# Side-chain replacements in a nanobody designed against UPF0102 protein KC474_07360

The target was UPF0102 protein KC474_07360, from unclassified Cyanobacteriota.

Target sequence: MTRNRQWLGRYGETVALRYVQSERGFTILDTNWRDGRRGELDIVAFDDNRLRLRFIEVKTRRTTQFGHPAEAVNTSKQDTIRHLAQAYITQRQGILPQYRDVSFDIISIQLDAQHTHQIEYLESAF

Starting nanobody, numbered sequentially rather than by an antibody scheme: QVQLQESGGGLVQAGGSLRLSCAASGSFFSSNAMGWYRQAPGKEREFVAGIITDDLIIYADSVKGRFTISRDNDTVYLQMNSLKPEDTAVYYCAAFRFIRGRVYKVKDYWGQGTQVTVSS

Modelled complex:
């Protein structure tokens, strides 16, 4: 189970990174940034049009019956991501681009058996 | 319409090196994301390395410093140094084509795989 989710997470990260850079035009600042054993931020990006730091969680799911296109990140995970984002900003103080605000976004990738997967971007999802 | 063909696998002793190649044919172009995955017997496929854009390359932690991914036109390479028995797996080339529409989509393509066996 854990190995399956790591594979899907890395697959999803590959797809998400290309999408974020190519389709949204954001600058990728970090990927898979860890604060010791406290957790991991999937993608940290800078939206230079809005001067916004975007902390992007990638969710990959199989489609046996389509649920809602966007899967919510549970409250505990949301809290973890918020704490990691604060640690990231603190540790990058002085080297981050000047930003006005932050957002916590989700990229949802719905896997399809026909190898044509759907991507949805949920801005400011929490 | 896109075909991926891996080559360069084989048997090598621990500490040795191999260079894998993956040639893409058809209308697929080098601007798409490409990468390498591997699957050992009885295990799930896992990510090894990817070229996301010309400026963004990522590696799995287990291969950082030992493996190098590179690209020359329609061919992607994986240079594998300091090989360990745990690197034994079938190595698959993958490519990703993005399709804009009412729903944004990605189509993935996979090669047939090339066996890498690292003996102790």

All structures and binding changes described here are computational predictions, not laboratory observations.

## 1. Thr53→Tyr

Replacing the binder's Thr53 with tyrosine, in CDR2, made predicted affinity far lower than that of the starting design. The threonine had rested against Gln21 on a target helix and hydrogen-bonded to it. The mutant could not be placed reliably on the target, so its contacts were unknown, but a large ring may not fit where a short hydroxyl side chain had sufficed. The starting design remained the current lead.

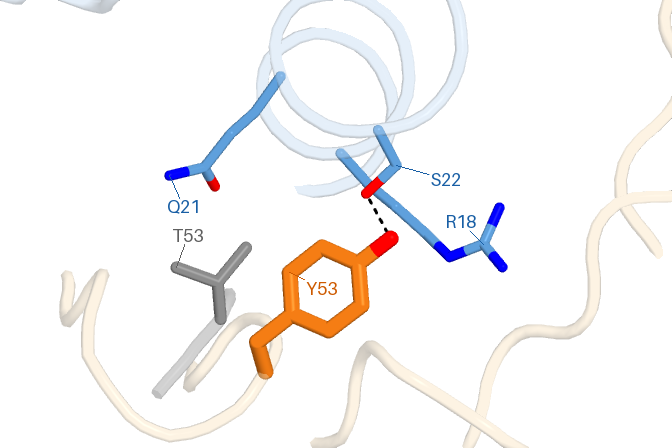
Thr53→Tyr near target residues Arg18, Gln21 and Ser22, with the old side chain in gray, the new one in orange and the target's residues in blue. Each close-up shows one of several predicted models, with close polar atoms joined by dashes; the text follows the consensus of the predictions, so the two can differ.

## 2. Asp108→Arg

With Asp108→Arg in CDR3, the mutant was much less likely to bind, by the model, and was dropped. The aspartate had hydrogen-bonded to the target's Tyr11, His115 and His117, while its backbone paired with that of His115. No dependable binding arrangement emerged for the mutant. Arginine is long, positive and a hydrogen-bond donor, so it was probably a poor substitute for a compact acceptor.

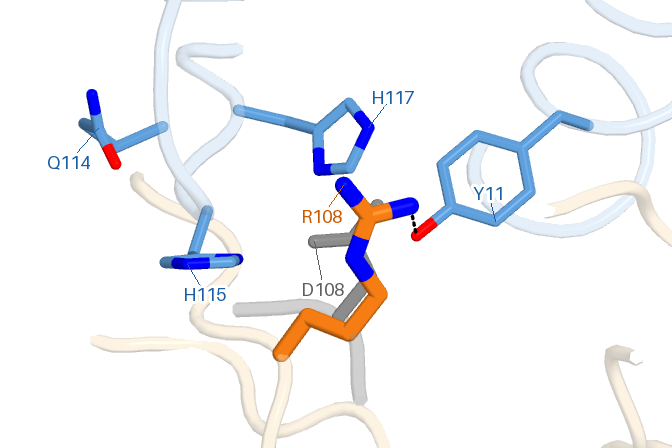
Asp108→Arg beside target residues Tyr11, Gln114, His115 and His117.

## 3. Asn32→Gln/Lys107→Arg

The mutant Asn32→Gln/Lys107→Arg ranked better and became the current lead. Before and after replacement, position 32 in CDR1 only grazed the target's Arg18, and position 107 in CDR3 only grazed its His115 and Thr116. Elsewhere, the binder's Ala33 settled against Arg18, and its Phe98 took over from Arg100 in packing against the target's Glu23. These small shifts did not clearly explain the gain, and neither replacement could be credited alone.

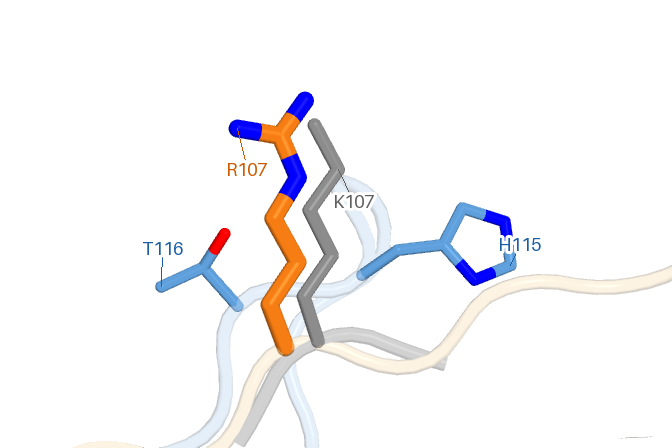
Lys107→Arg next to target residues His115 and Thr116.

## 4. Tyr59→Phe/Asp108→Lys

Predicted affinity decreased sharply with Tyr59→Phe/Asp108→Lys, and the current lead was kept. Tyr59 in CDR2 had made only glancing contact with the target's Arg10, whereas Asp108 had tied together Tyr11, His115 and His117 of the target. The mutant's position on the target was uncertain. Lysine repeated the charge reversal of mutant 2, making it the likelier cause, although the lost Tyr59 hydroxyl could also have contributed.

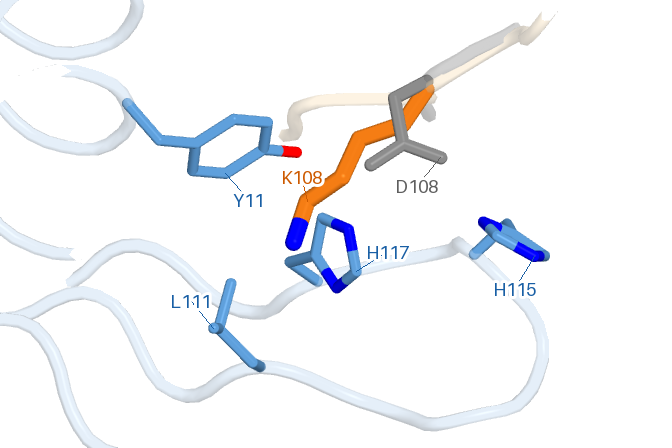
Asp108→Lys, with the mutant laid onto the earlier design's pose, near target residues Tyr11, Leu111, His115 and His117.

## 5. Phe96→Tyr

Phe96→Tyr, in CDR3, gave a better predicted binder, which became the current lead. Phenylalanine had lain against the target's helical residues Tyr11, Thr14 and Val15, and tyrosine kept only Thr14 and Val15. A backbone hydrogen bond to the target's Arg18 appeared at the binder's Gln32, while those at Ser31 and Ile52 disappeared, as did the Ala33 contact. Tyrosine preserves the ring and adds a hydroxyl, which may suit this partly polar surface, though the contacts offered no clear explanation.

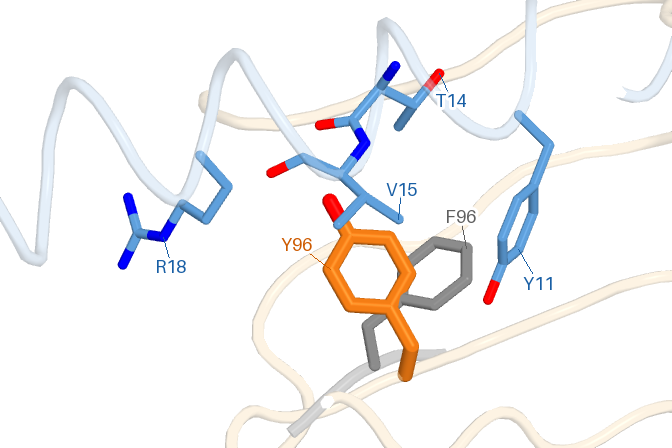
Phe96→Tyr against target residues Tyr11, Thr14, Val15 and Arg18.

## 6. Thr53→Trp/Tyr104→Val

The pair Thr53→Trp/Tyr104→Val ranked far worse than the current lead and was discarded. Thr53 had by then only brushed the target's Arg18 and Gln21. Tyr104 in CDR3 had covered the target's Tyr19, Glu23 and Ile119, and paired backbone to backbone with Ile119. The model found no convincing placement for the mutant. Bulk at position 53 was suspect, given mutant 1, but the loss of the ring at 104 could not be assessed separately.

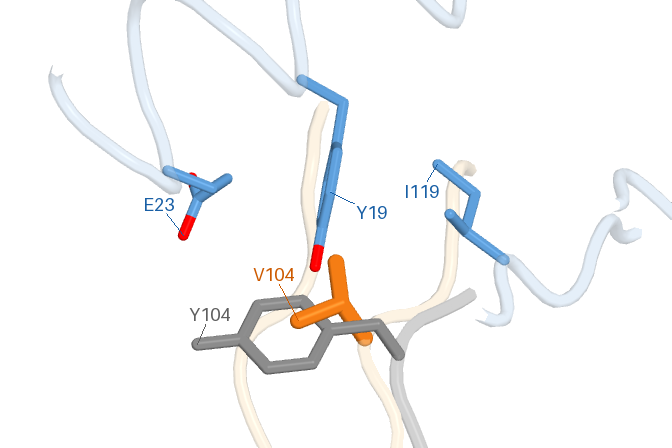
Tyr104→Val beside target residues Tyr19, Glu23 and Ile119.

## 7. Thr53→Ser/Asp108→Ser

Combining Thr53→Ser/Asp108→Ser produced a much poorer predicted binder, so neither replacement was kept. Ser53 formed a hydrogen bond to the target's Gln21. Ser108 still bonded to the target's Tyr11 and to the His115 backbone, but lost the bond to His117 and the snug fit against Tyr11 and His115. The binder's Lys105 also slipped off His117. A short, neutral hydroxyl probably could not do all the work of the carboxylate, although the two replacements were not separated here.

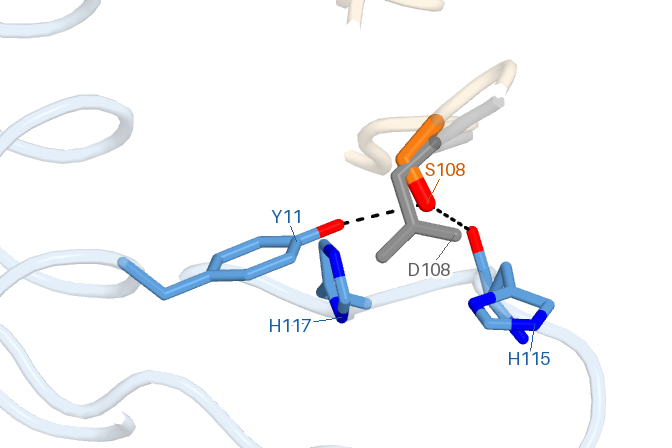
Asp108→Ser among target residues Tyr11, His115 and His117.

## 8. Gln32→Arg/Phe98→Trp

For Gln32→Arg/Phe98→Trp, predicted affinity was far lower, and the current lead stood. Gln32 had hydrogen-bonded to the target's Arg18, whereas Arg32 pressed a like charge against it. Phe98 in CDR3 had nestled among the target's Val15, Arg18, Tyr19, Glu23 and Ile119, and the larger tryptophan lost Tyr19 and Glu23. Charge repulsion, a poorly fitting ring or both could have accounted for the drop.

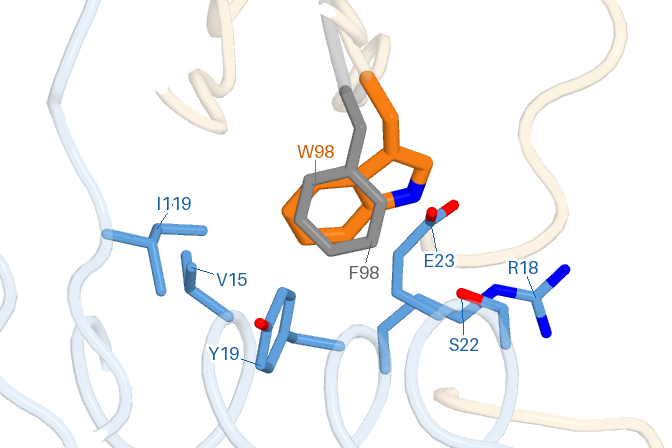
Phe98→Trp among target residues Val15, Arg18, Tyr19, Ser22, Glu23 and Ile119.

## 9. Tyr104→Thr

Tyr104→Thr left predicted affinity about the same and was not adopted. Threonine gave up the tyrosine's side-chain contacts with the target's Glu23 and Ile119, but still touched Tyr19 and kept the backbone hydrogen bonding to Ile119. This suggested that pairing with the target's strand mattered more here than the ring did. It also made Trp53 the likelier problem in mutant 6, although valine was never tested alone at 104.

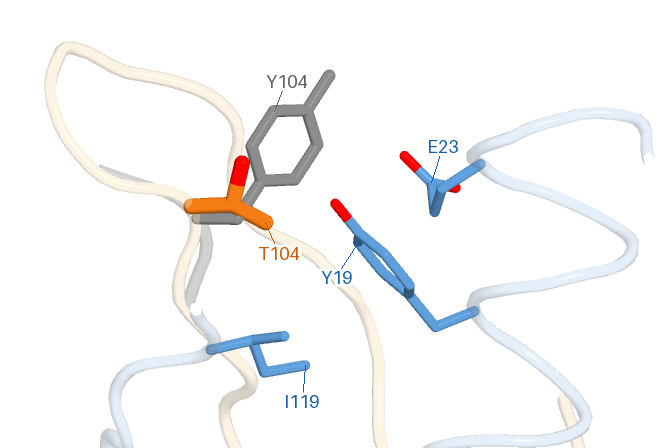
Tyr104→Thr beside target residues Tyr19, Glu23 and Ile119.

## 10. Asp108→Asn

After the single replacement Asp108→Asn, the design ranked far worse, and the current lead was retained. No trustworthy complex was obtained, so the fate of the bonds to the target's Tyr11, His115 and His117 was unknown. Asparagine has nearly the shape of aspartate, but it is neutral and exchanges an accepting oxygen for a donating amide nitrogen. The site therefore appeared to need the carboxylate itself, and not merely a polar group of that size.

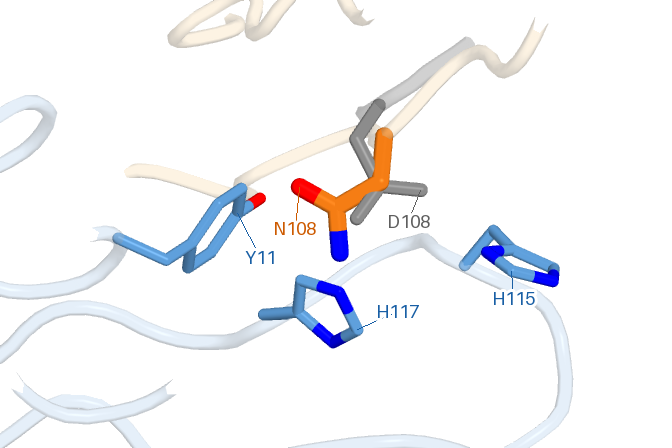
Asp108→Asn, with the mutant laid onto the earlier design's pose, near target residues Tyr11, His115 and His117.

## 11. Phe98→Ile/Tyr104→Leu

The mutant Phe98→Ile/Tyr104→Leu was a poorer predicted binder and was set aside. Ile98 reached only the target's Tyr19 and Glu23, losing Val15, Arg18 and Ile119. Leu104 lost Glu23 but kept Tyr19, Ile119 and the backbone pairing. Since position 104 had tolerated threonine, the likelier cause was that isoleucine underfilled the space left by the flat ring at 98.

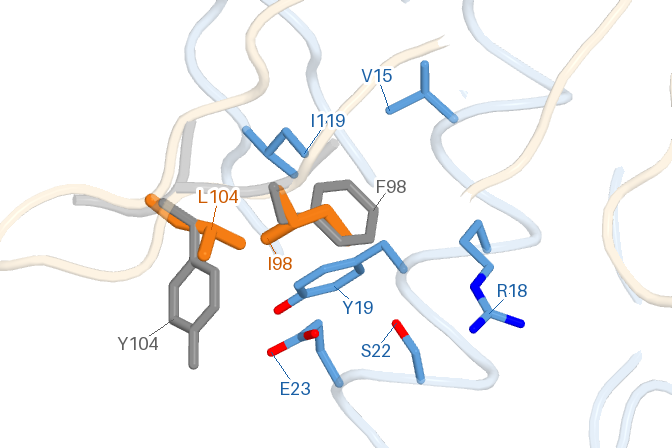
Phe98→Ile/Tyr104→Leu near target residues Val15, Arg18, Tyr19, Ser22, Glu23 and Ile119.

## 12. Phe98→Trp

On its own, Phe98→Trp lowered predicted affinity greatly, leaving the current lead in place. The contacts that phenylalanine had made between the target's helix and Ile119 gave way to a complex too uncertain to interpret. Tryptophan was thus enough for a large loss without the Arg32 of mutant 8. Together with the isoleucine result, this pointed to a site closely matched to phenylalanine's size and shape.

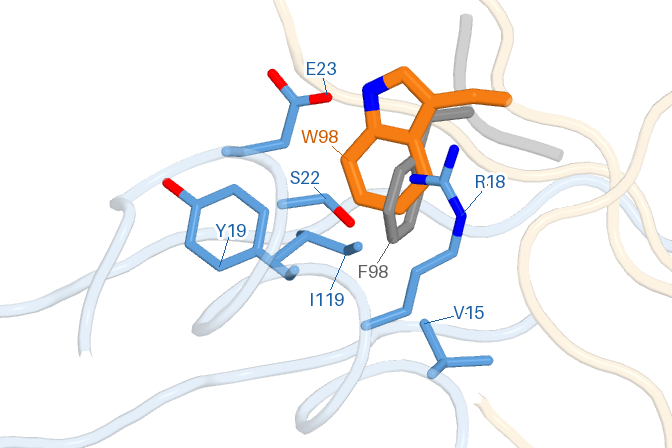
Phe98→Trp at the site formed by target residues Val15, Arg18, Tyr19, Ser22, Glu23 and Ile119.

## 13. Phe29→Leu/Thr53→Ser

Predicted affinity increased with Phe29→Leu/Thr53→Ser, and this mutant became the current lead. Position 29 in CDR1 made no lasting target contact with either side chain. Ser53 hydrogen-bonded to the target's Gln21, which the threonine had been only skimming. The binder's Ser31 and Ala33 also regained the target's Arg18, as Gln32 lost its backbone bond there.

Removing threonine's methyl group may have helped the hydroxyl align, but an indirect effect of Leu29 could not be excluded. Ser53 had made the same bond in mutant 7, which further implicated Ser108 in that loss.

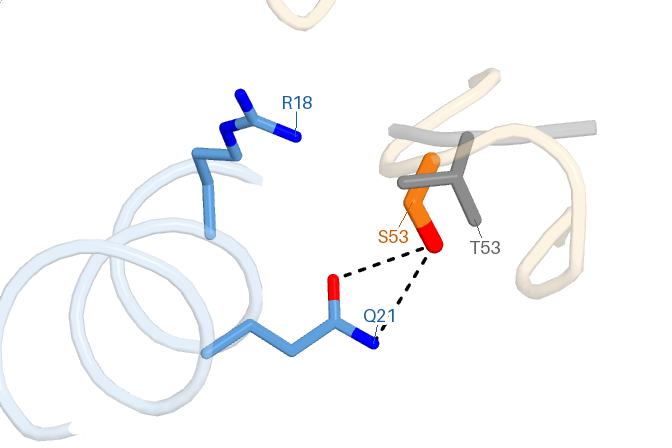
Thr53→Ser beside target residues Arg18 and Gln21.

## 14. Ser53→Tyr

Ser53→Tyr made the design far less likely to bind, by the model, and was rejected. The ring spread across the target's Arg18, Gln21 and Ser22, but the hydrogen bond to Gln21 vanished. The binder's Ile52 lost its backbone bond to Arg18, and its Phe47 and Ile58 left the target's Thr14. New contacts by the binder's Tyr96 and Lys105 did not compensate. The bulky ring probably displaced CDR2 from the helix, consistent with mutant 1.

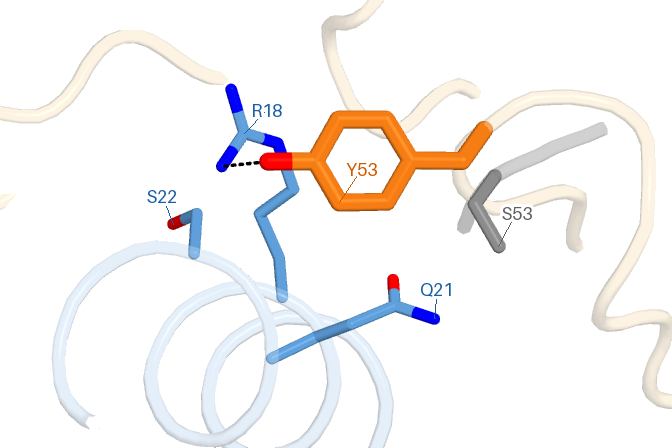
Ser53→Tyr against target residues Arg18, Gln21 and Ser22.

## 15. Ile58→Thr/Asp108→Ala

With Ile58→Thr/Asp108→Ala, the mutant ranked far worse than the current lead and was not carried forward. Its binding geometry remained unresolved. Ile58 in CDR2 had leaned on the target's Thr14, and threonine offered less nonpolar surface for that contact. Alanine could make none of the aspartate's side-chain hydrogen bonds. Earlier results at 108 made this a plausible cause, leaving the effect of Thr58 unknown.

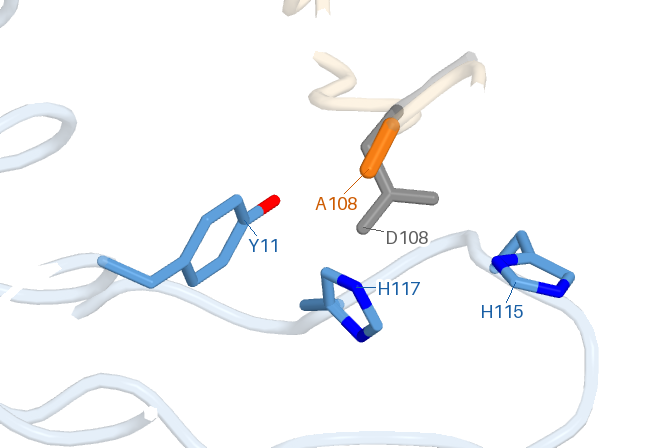
Asp108→Ala, with the mutant laid onto the earlier design's pose, near target residues Tyr11, His115 and His117.

## 16. Ala33→Asp/Ser53→Gln

A large decrease in predicted affinity followed Ala33→Asp/Ser53→Gln, and the current lead stayed. Asp33 in CDR1 kept alanine's contact with the target's Arg18 and added a salt bridge. Gln53 lay against Arg18 and bonded to the target's Ser22 instead of Gln21. However, the binder's Ser31 and Ile52 both lost their backbone bonds to Arg18, and Ile58 left the target's Thr14. Either replacement may have disturbed the fit around Arg18, and the new salt bridge did not make up the loss.

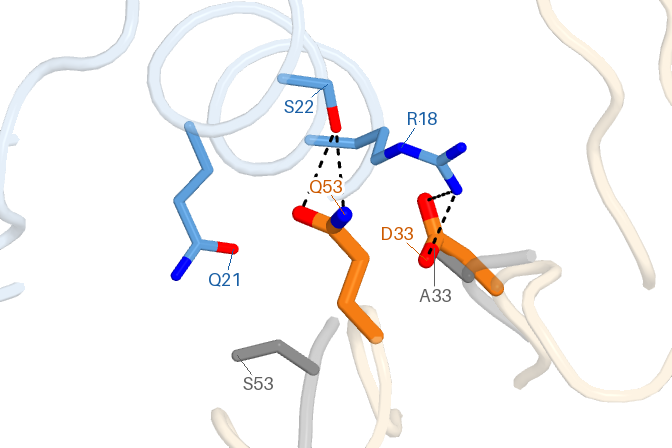
Ala33→Asp/Ser53→Gln near target residues Arg18, Gln21 and Ser22.

## 17. Val106→Arg/Asp108→Leu

The CDR3 mutant Val106→Arg/Asp108→Leu was a far poorer predicted binder and was discarded. Val106 had fitted against the target's Val15 and His117 while pairing with the His117 backbone. The mutant yielded no credible docked structure. A long, charged arginine may have crowded the valine's site, and leucine put a nonpolar group where the carboxylate had accepted hydrogen bonds. Their separate effects were unknown.

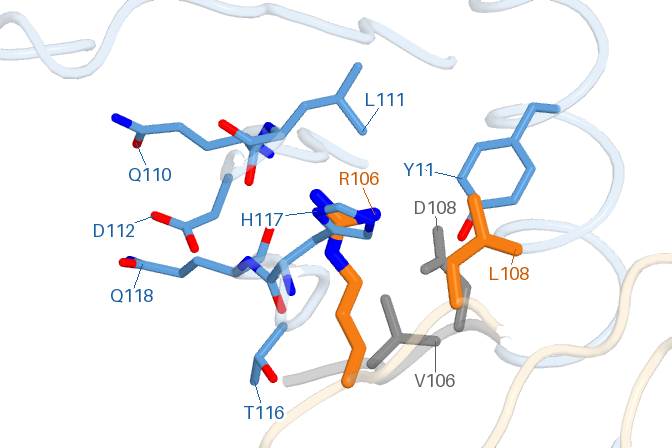
Val106→Arg/Asp108→Leu, with the mutant laid onto the earlier design's pose, near target residues including Tyr11, Thr116, His117 and Gln118.

## The best design and what the predictions favored

Mutant 13 was the best design overall. It carried Phe29→Leu/Asn32→Gln/Thr53→Ser/Phe96→Tyr/Lys107→Arg, ranked far better than the starting design and had a confidently predicted interface.

Final sequence: QVQLQESGGGLVQAGGSLRLSCAASGSFLSSQAMGWYRQAPGKEREFVAGIISDDLIIYADSVKGRFTISRDNDTVYLQMNSLKPEDTAVYYCAAYRFIRGRVYKVRDYWGQGTQVTVSS

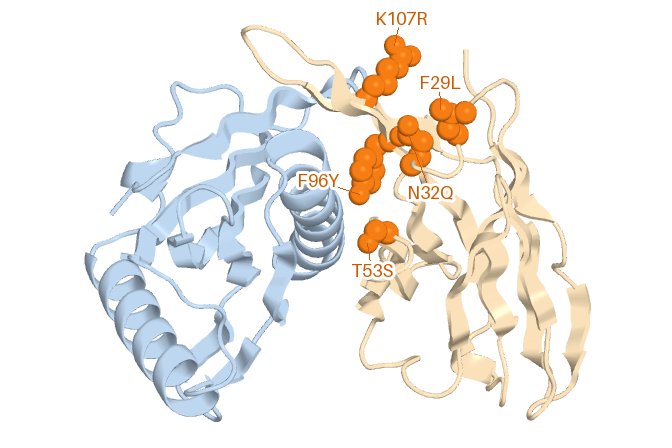
The whole final complex, with the target in pale blue, the binder in pale orange and the side chains that differ from the start as orange spheres.

The predictions favored a binder that covered the target's helical face while pairing CDR3 with the backbone at His115, His117 and Ile119. The clearest requirement was the binder's Asp108, bonded to the target's Tyr11, His115 and His117. Every mutant lacking it ranked far worse, even with asparagine alone. Phenylalanine suited binder position 98, between the helix and strand. Tyrosine was preferred to phenylalanine at 96, where it finally bonded to the target's backbone at Thr14 and Val15. Position 104 tolerated a smaller side chain with its backbone pairing intact.

Position 53 favored a small hydroxyl side chain facing the target's Gln21, and the target's Arg18 was held by the binder's Ala33 and the backbones of Ser31 and Ile52. The binder's framework residues Tyr37, Phe47 and Trp110, along with Ile52, Leu56 and Val106, supplied nonpolar contact, and its Arg100 formed a salt bridge with the target's Glu23, though none of these was tested alone.

The predictions argued against removing the carboxylate at 108, adding bulk at 53 or enlarging the ring at 98. Less certainly, they disfavored a smaller side chain at 98 and charged replacements at 32 or 33, beside the target's Arg18.